Side-chain replacements in a minibinder against a bacterial PIN domain-containing protein

The target was a bacterial PIN domain-containing protein, or possibly one domain of it: MRLLLDTHVVLWTLDDSPRLGTRARELMTARGAECFVSAVSFWEIAIKAGLRRKDFRVDADRLIEACLAAGLRLLPFAPAHAIRVARLPRHHADPFDRALVAQALVEPLTLLTRDAKLAPYGSVVRVA

The starting binder, and first parent, was: SYAGLSKKEQEEFKKYFHRIYKNAYRMRLKRLQNEAAGASPEGKKEIAKLYEEAKALLIKLMAQ

Predicted starting complex, target first:
């Protein structure tokens, strides 16, 4: 299964958080599973860390290094992904989530998320 | 890399990344373990090499 991890799933994986449920862990560690992390997720982290705390910053280079150490693969954001965003139905999703759904549709990948609000995008989204 | 942070803040940042690096290598080991279960003899040999490399890095981190 070729999985695109949403931003929270990435952070929960690195934190070994109980918020990453058993089913998501099984999907991510299954034989032949390929797990991708988008450039969009690192951008989202950088923006939200900067907005929330002046005295705390997420070191994006170290987060990327940790993702690679876990065996996750990096996915750049390309013009084809951007063009696809414009065609997405308007289900209640933020711009970062829309970019991830678009990437999953174009590659193709399955977007792994806990956010049930993304389920209307169809089988491209796996809520776990 | 965190110029302007207090010594307490710098230390908490170091602890955070030390923890996430350990978790990353534990995840790597789990994935390699599962890949090995269905691999050919040649694939198992390559996976074993990768597994020992990741394990050595995890042991190094745990000794810190």
């Amino acid at each position: 299964m070729r999985l695109l991890l949403d931003t929270h799933v990435v952070l929960w994986t690195l934190d070994d958080s109980p918020r990453l449920g058993t089913r998501a862990r099984e999907l991510m560690t299954a034989r032949g599973a390929e797990c991708f992390v988008s450039a969009v997720s690192f951008w989202e982290i950088a923006i939200k860390a900067g907005l929330r705390r002046k005295d705390f910053r997420v070191d994006a280079d170290r987060l990327i290094e940790a993702c690679l150490a876990a065996g996750l693969r990096l996915l750049p954001f390309a013009p084809a992904h951007a063009i696809r965003v414009a065609r997405l139905p308007r289900h209640h999703a933020d711009p970062f989530d829309r970019a991830l759904v678009a990437q999953a549709l174009v590659e193709p990948l399955t977007l792994l998320t806990r956010d049930a609000k993304l389920a209307p995008y169809g089988s491209v989204v796996r809520v776990a | 890399s965190y110029a302007g942070l207090s010594k307490k803040e710098q230390e908490e940042f170091k602890k955070y990344f030390h923890r996430i690096y350990k978790n990353a290598y534990r995840m790597r080991l789990k994935r390699l373990q599962n890949e090995a279960a269905g691999a050919s003899p040649e694939g198992k040999k390559e996976i074993a090499k990768l597994y020992e490399e990741a394990k050595a890095l995890l042991i190094k981190l745990m000794a810190q």

All structures and outcomes described here were predicted by computation, not measured in an experiment.

Against the target, L5I/A24G/R28Q made for a far worse predicted binder. Binder A24 had rested against target A66, A69 and A70, which glycine hardly reached. I5 lost the contact with target D55, while Q28 still touched target A70. Glycine removes a methyl group and tends to destabilize helices, so it was a plausible cause, though not tested alone.

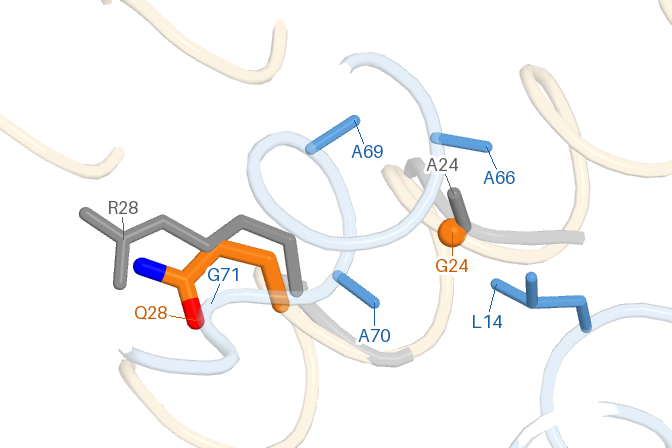
A24G and R28Q near target A66, A69 and A70, with old side chains gray, new ones orange and target residues blue. Each close-up shows one of several predicted models, with close polar atoms joined by dashes; some don't hold up in repeat predictions, and the text doesn't count them.

The N23R/Y25L/R31T mutant was predicted to bind far more weakly than the parent. In the parent, N23 hydrogen-bonded to the target backbone at L14 and D15, R31 did so at target M28 and A33, and Y25 lay against target A69. The mutant could not be placed reliably, leaving its new contacts unknown.

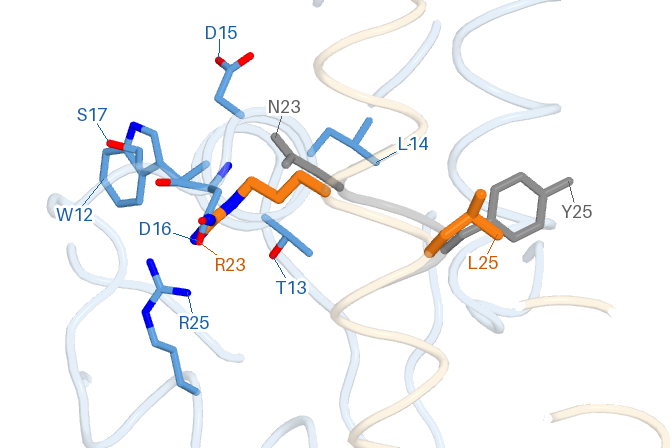
N23R and Y25L laid onto the parent's pose, with target L14, D15 and D16.

For N23R/A24M/A37W, the computed verdict on binding was strongly unfavorable. No dependable complex emerged. Binder A37 had only grazed target R31, whereas N23 and A24 sat close against the target, so longer side chains at those positions may not have fitted.

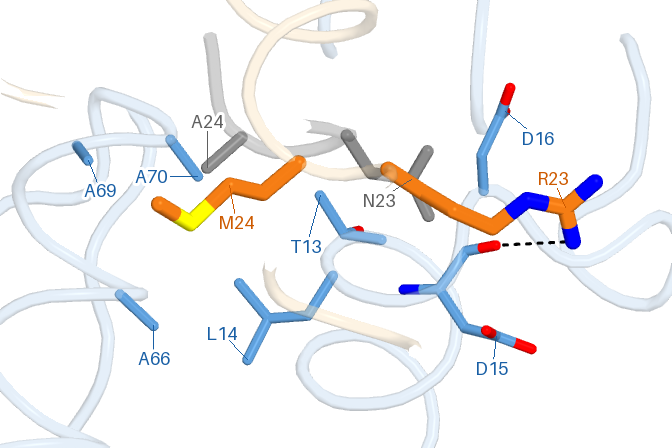
A24M and N23R with target L14, D15, A66, A69 and A70.

F17W/N23H/A24I was worth a look because it severely impaired predicted binding. Binder F17 had lain against target D59, R62 and L63, but the mutant's position was uncertain. Enlarging binder N23 and A24 again accompanied a large loss, hinting that this stretch of the first helix had little spare room.

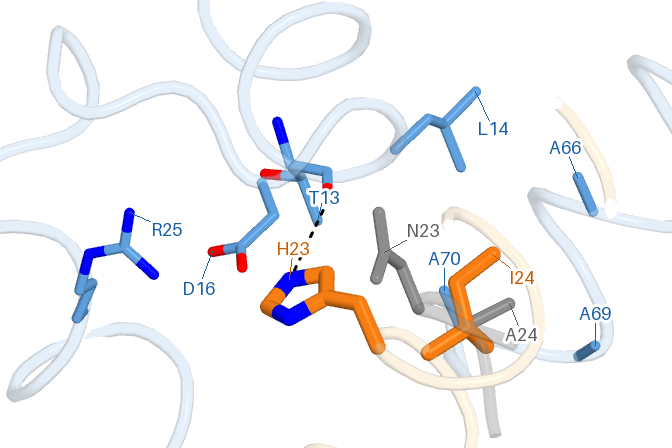
A24I and N23H with target L14, D16, A66, A69 and A70.

When E9Y/R31N was introduced, the modelled binding became much looser. Binder E9 had made no lasting contact, and asparagine at binder position 31 would lack arginine's reach toward the target backbone at M28 and A33. Without a trustworthy bound structure, however, neither replacement could be blamed.

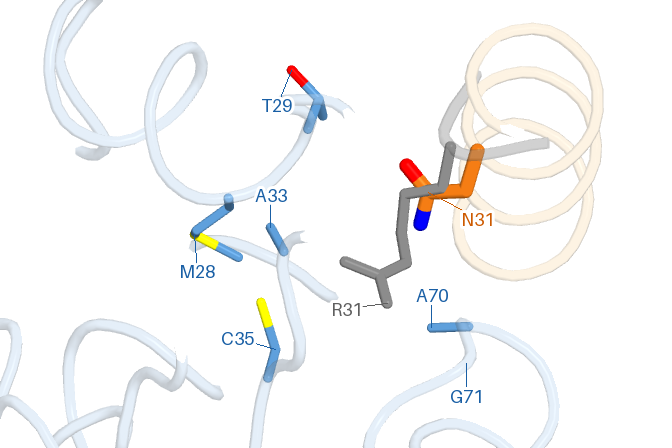
Binder R31N with target M28, T29 and A33.

L5K/Y16A/R28Y probably left the binder holding the target far less tightly, according to the prediction. Binder L5 had touched target D55, Y16 had skimmed target D15 and L63, and R28 had leaned on target A70. The mutant found no convincing placement, and these modest contacts did not explain so large a loss.

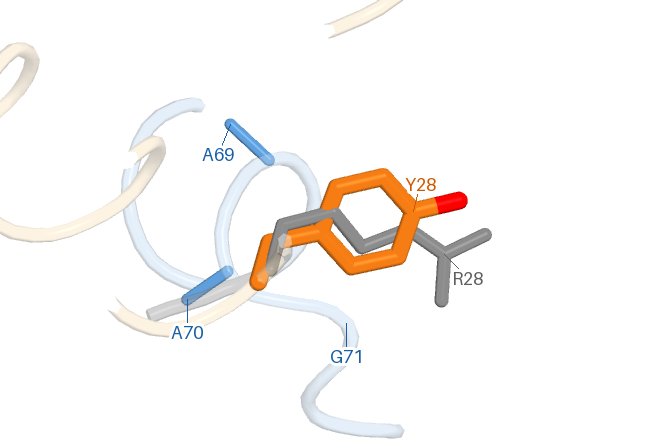
R28Y laid onto the parent's pose beside target A69, A70 and G71.

Against the target, R19K/Y21N/G38V made for a much poorer predicted binder. Binder R19 had formed a salt bridge with target D15, Y21 had covered target R62, E65 and A66, and G38 had scarcely met target R31. The new contacts were unresolved. Since lysine preserves the positive charge, losing the aromatic ring seemed a likelier cause than losing arginine.

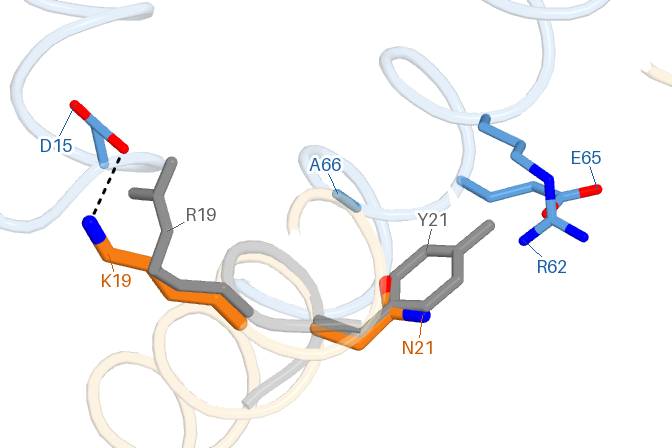
Y21N and R19K with target D15, R62, E65 and A66.

The F13Y/Y21F mutant was a stronger predicted binder than the parent and took its place. Binder Y13 kept the contact with target D59 and added target F56. F21 gave up the hydrogen bond to target E65 and the contact with target R62, lying instead over target E65, A66 and A69. A nonpolar ring may suit that alanine-rich helix, although either replacement could have supplied the gain.

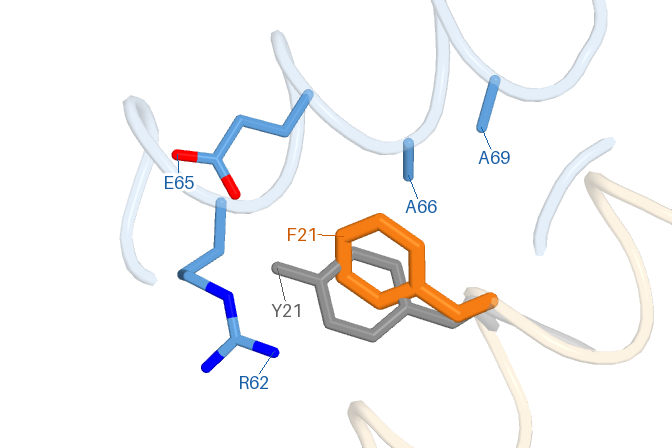
Y21F with target R62, E65, A66 and A69.

For S1R/F17K/M27Q, the predicted verdict was unfavorable. Binder R1 gained a salt bridge to target D61 but approached the like-charged target R62. K17 retained target R62 while losing D59 and L63, and Q27 retained target T13 and A70 while losing M28 and T29. Contacts gained elsewhere apparently could not repay the lost hydrophobic packing.

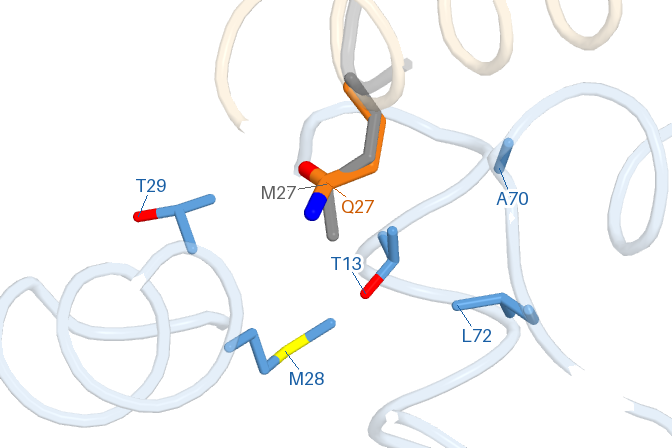
M27Q with target T13, M28, T29 and A70.

L5M/M27F/E35D was worth a look because it improved computed binding, and it became the parent. Binder F27 met target T13, M28, T29 and A70, as methionine had, perhaps filling the space more fully. D35 kept the hydrogen bond to the target's G32 backbone but no longer rested on target R31, and M5 had no stable contact. Binder R31 also gained contacts with target C35 and G71. No single replacement could be credited.

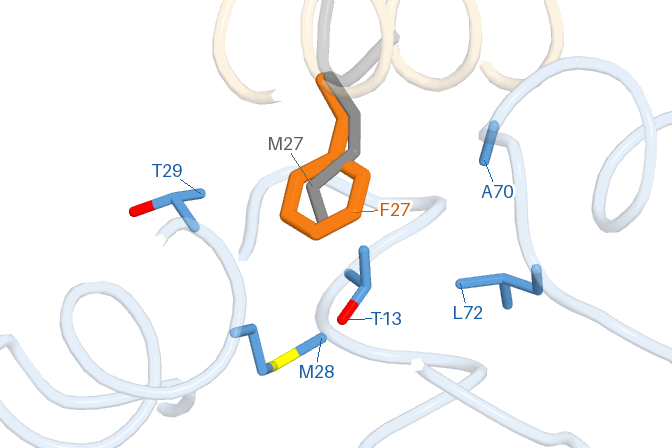
M27F with target T13, M28, T29, A70 and L72.

Against the target, A24R/D35E/A37W made for a far worse binder in the prediction. No reliable arrangement was found. Glutamate at binder position 35 had been accommodated before, and A37 lay at the fringe. Suspicion therefore fell mainly on A24R, which put a long, charged side chain where a methyl group had faced target A69 and A70.

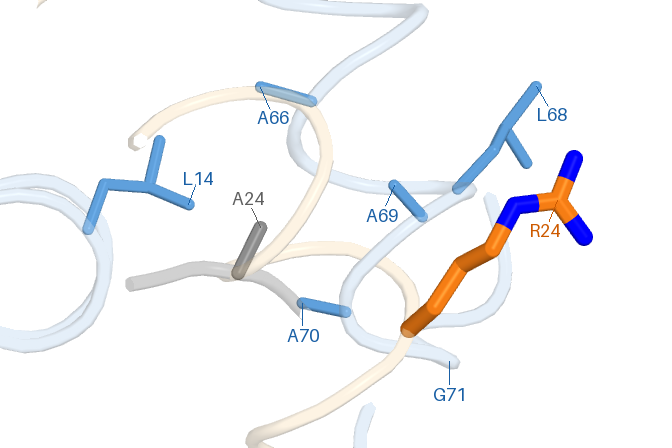
A24R laid onto the parent's pose near target A66, A69 and A70.

The F21Y/R28D/N34R mutant was computed to be much weaker than the parent. It had no well-defined position on the target. Tyrosine at binder position 21 had served in the starting design, which pointed toward the other replacements. R28D shortened and reversed the charge of a side chain lying on target A69 and A70, and N34R replaced one hydrogen-bonded to the target's T29 backbone.

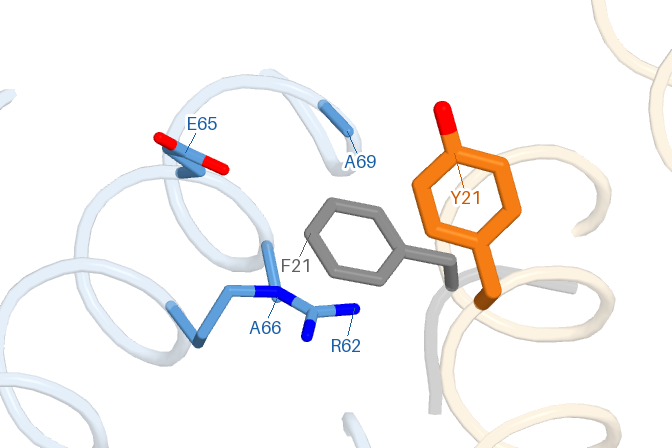
F21Y laid onto the parent's pose beside target E65, A66 and A69.

For N34L/D35R, the modelled verdict on binding was unfavorable. Binder L34 touched target T29 but could not hydrogen-bond to its backbone as asparagine had. R35 lost the bond to target G32 and only brushed that residue and target R31. The loop here seemed to prefer side chains that could pair with its backbone.

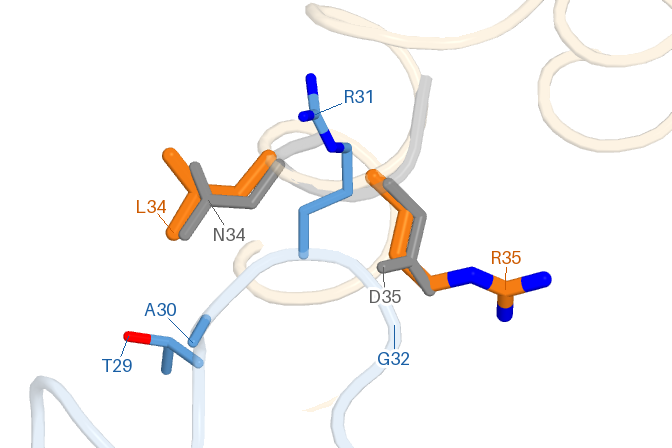
D35R and N34L with target T29, A30, R31 and G32.

Introducing F21Q/R28D/N34G gave far looser predicted binding. Binder Q21 hardly reached the target helix that phenylalanine had covered, D28 kept only target A70, and G34 lost the bond to target T29. The binder also shifted, and its Y13 lost a hydrogen bond to target D59. Weakening several supports together may have unseated the helix.

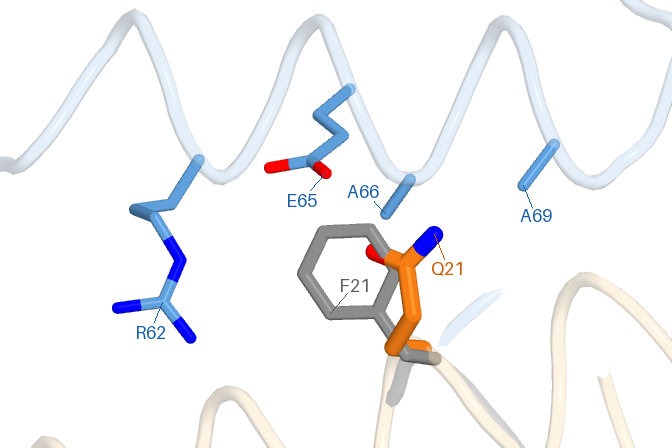
F21Q with target R62, E65, A66 and A69.

Y13V/F17W/F21W probably left the binder less tightly bound, as modelled. Binder V13 touched target F56 but lost tyrosine's hydrogen bond and packing with target D59. The tryptophans reached the same target residues as the phenylalanines before them. Losing Y13 was thus the most visible explanation, although a cost from the larger rings could not be excluded.

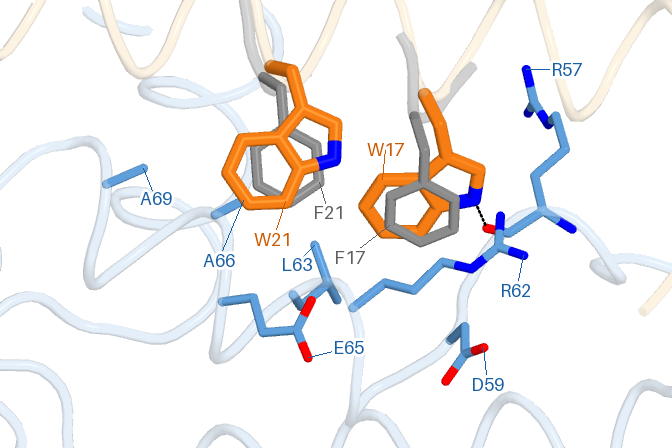
F17W and F21W with target D59, R62, L63, E65, A66 and A69.

S1N/R31M/E52K was worth a look because it hardly moved predicted binding, and the parent was retained. Binder M31 still touched target T29 but lost arginine's bonds to the target backbone at M28, A33 and G71. N1 only grazed target D59, and K52, on the binder's second helix, had no lasting contact. Binder R31 therefore looked dispensable here, so its lost bonds were a doubtful explanation for the earlier mutants carrying R31T or R31N.

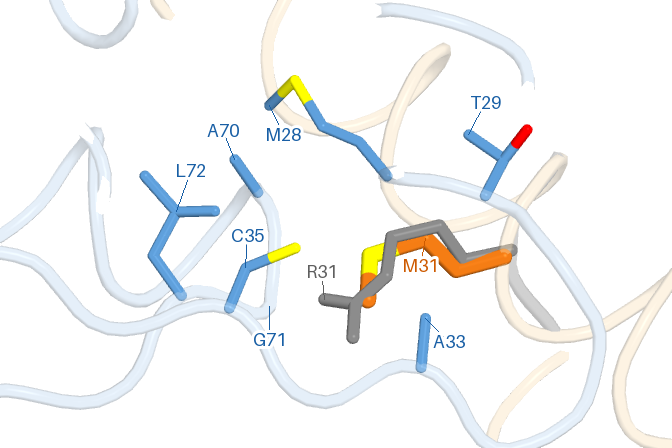
Binder R31M with target M28, T29, A33, C35 and G71.

With D35E/L50Q introduced, computed binding held about steady, and the parent stayed. Binder E35 kept the bond to the target's G32 backbone and regained contact with target R31, while binder position 50 remained off the interface. Either acid seemed to serve, suggesting that E35D had contributed little to the earlier gain.

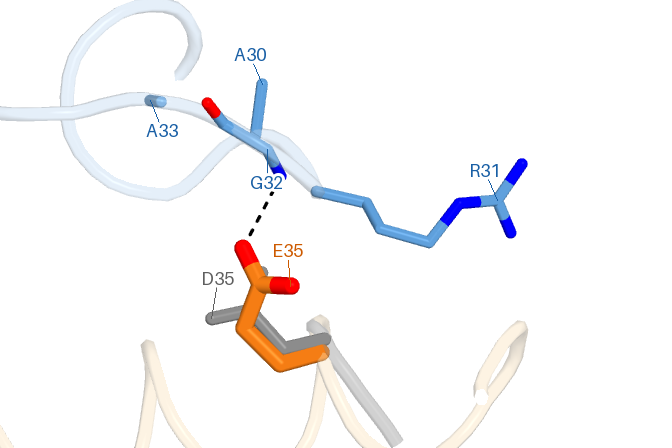
D35E with target A30, R31, G32 and A33.

G4A/F17Y/R31A probably left the binder more tightly bound, by prediction, and it was carried forward. Binder Y17 preserved the packing against target D59, R62 and L63, added target R57, and hydrogen-bonded to the target backbone at R57 and D59. A4 made no stable contact, and A31 scarcely reached target T29. Elsewhere, binder E9 met target F56 and Y16 met target R57, although R19 came near that same positive residue. The new hydroxyl was the likeliest source of the gain, but was not tested alone.

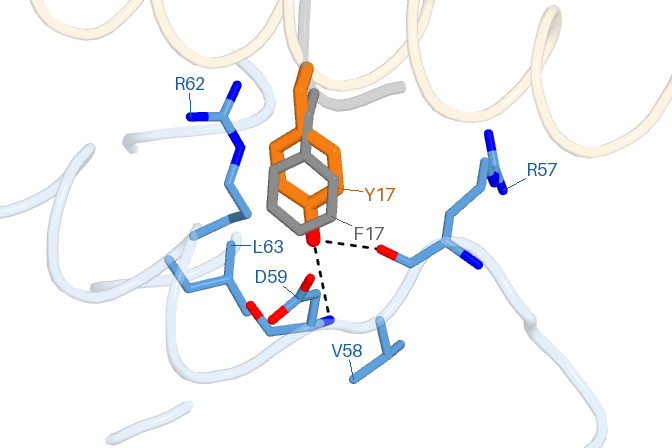
F17Y with target R57, V58, D59, R62 and L63.

That mutant was the best design overall, predicted to bind far better than the start and with a confidently modelled interface. It carried G4A/L5M/F13Y/F17Y/Y21F/M27F/R31A/E35D: SYAAMSKKEQEEYKKYYHRIFKNAYRFRLKALQNDAAGASPEGKKEIAKLYEEAKALLIKLMAQ

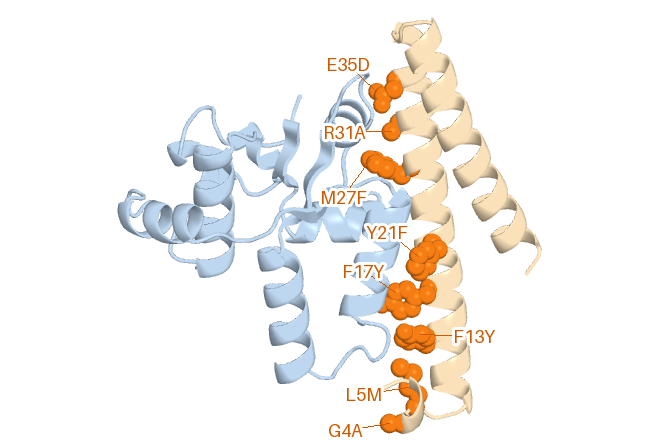
The final complex, with the target pale blue, the binder pale orange and side chains that differ from the start as orange spheres.

Taken together, the predictions favored a binder whose first helix presented aromatic side chains matched to their surroundings. Tyrosines at binder positions 13 and 17 could both pack against and hydrogen-bond to the target loop from F56 to D59. Phenylalanine suited position 21, over target E65, A66 and A69, and position 27, against target T13, M28, T29 and A70. Among these rings, the favored designs kept I20 against target L14 and a small A24 against target A69 and A70, with Y25 and R28 alongside.

The favored polar contacts were binder R19 paired with target D15, N23 bonded to the target backbone at L14 and D15, N34 to the backbone of target T29, and either acid at position 35 to that of target G32. Binder position 31 did not need arginine in the later designs, despite its hydrogen bonds.

On the binder, the predictions argued against glycine or bulky residues at 24, larger residues at 23, giving up the rings at 13, 17 or 21, glutamine at 27, replacing R28 or N34, and arginine at 35. Because every mutant combined replacements, these preferences remain inferences from recurring outcomes and modelled contacts.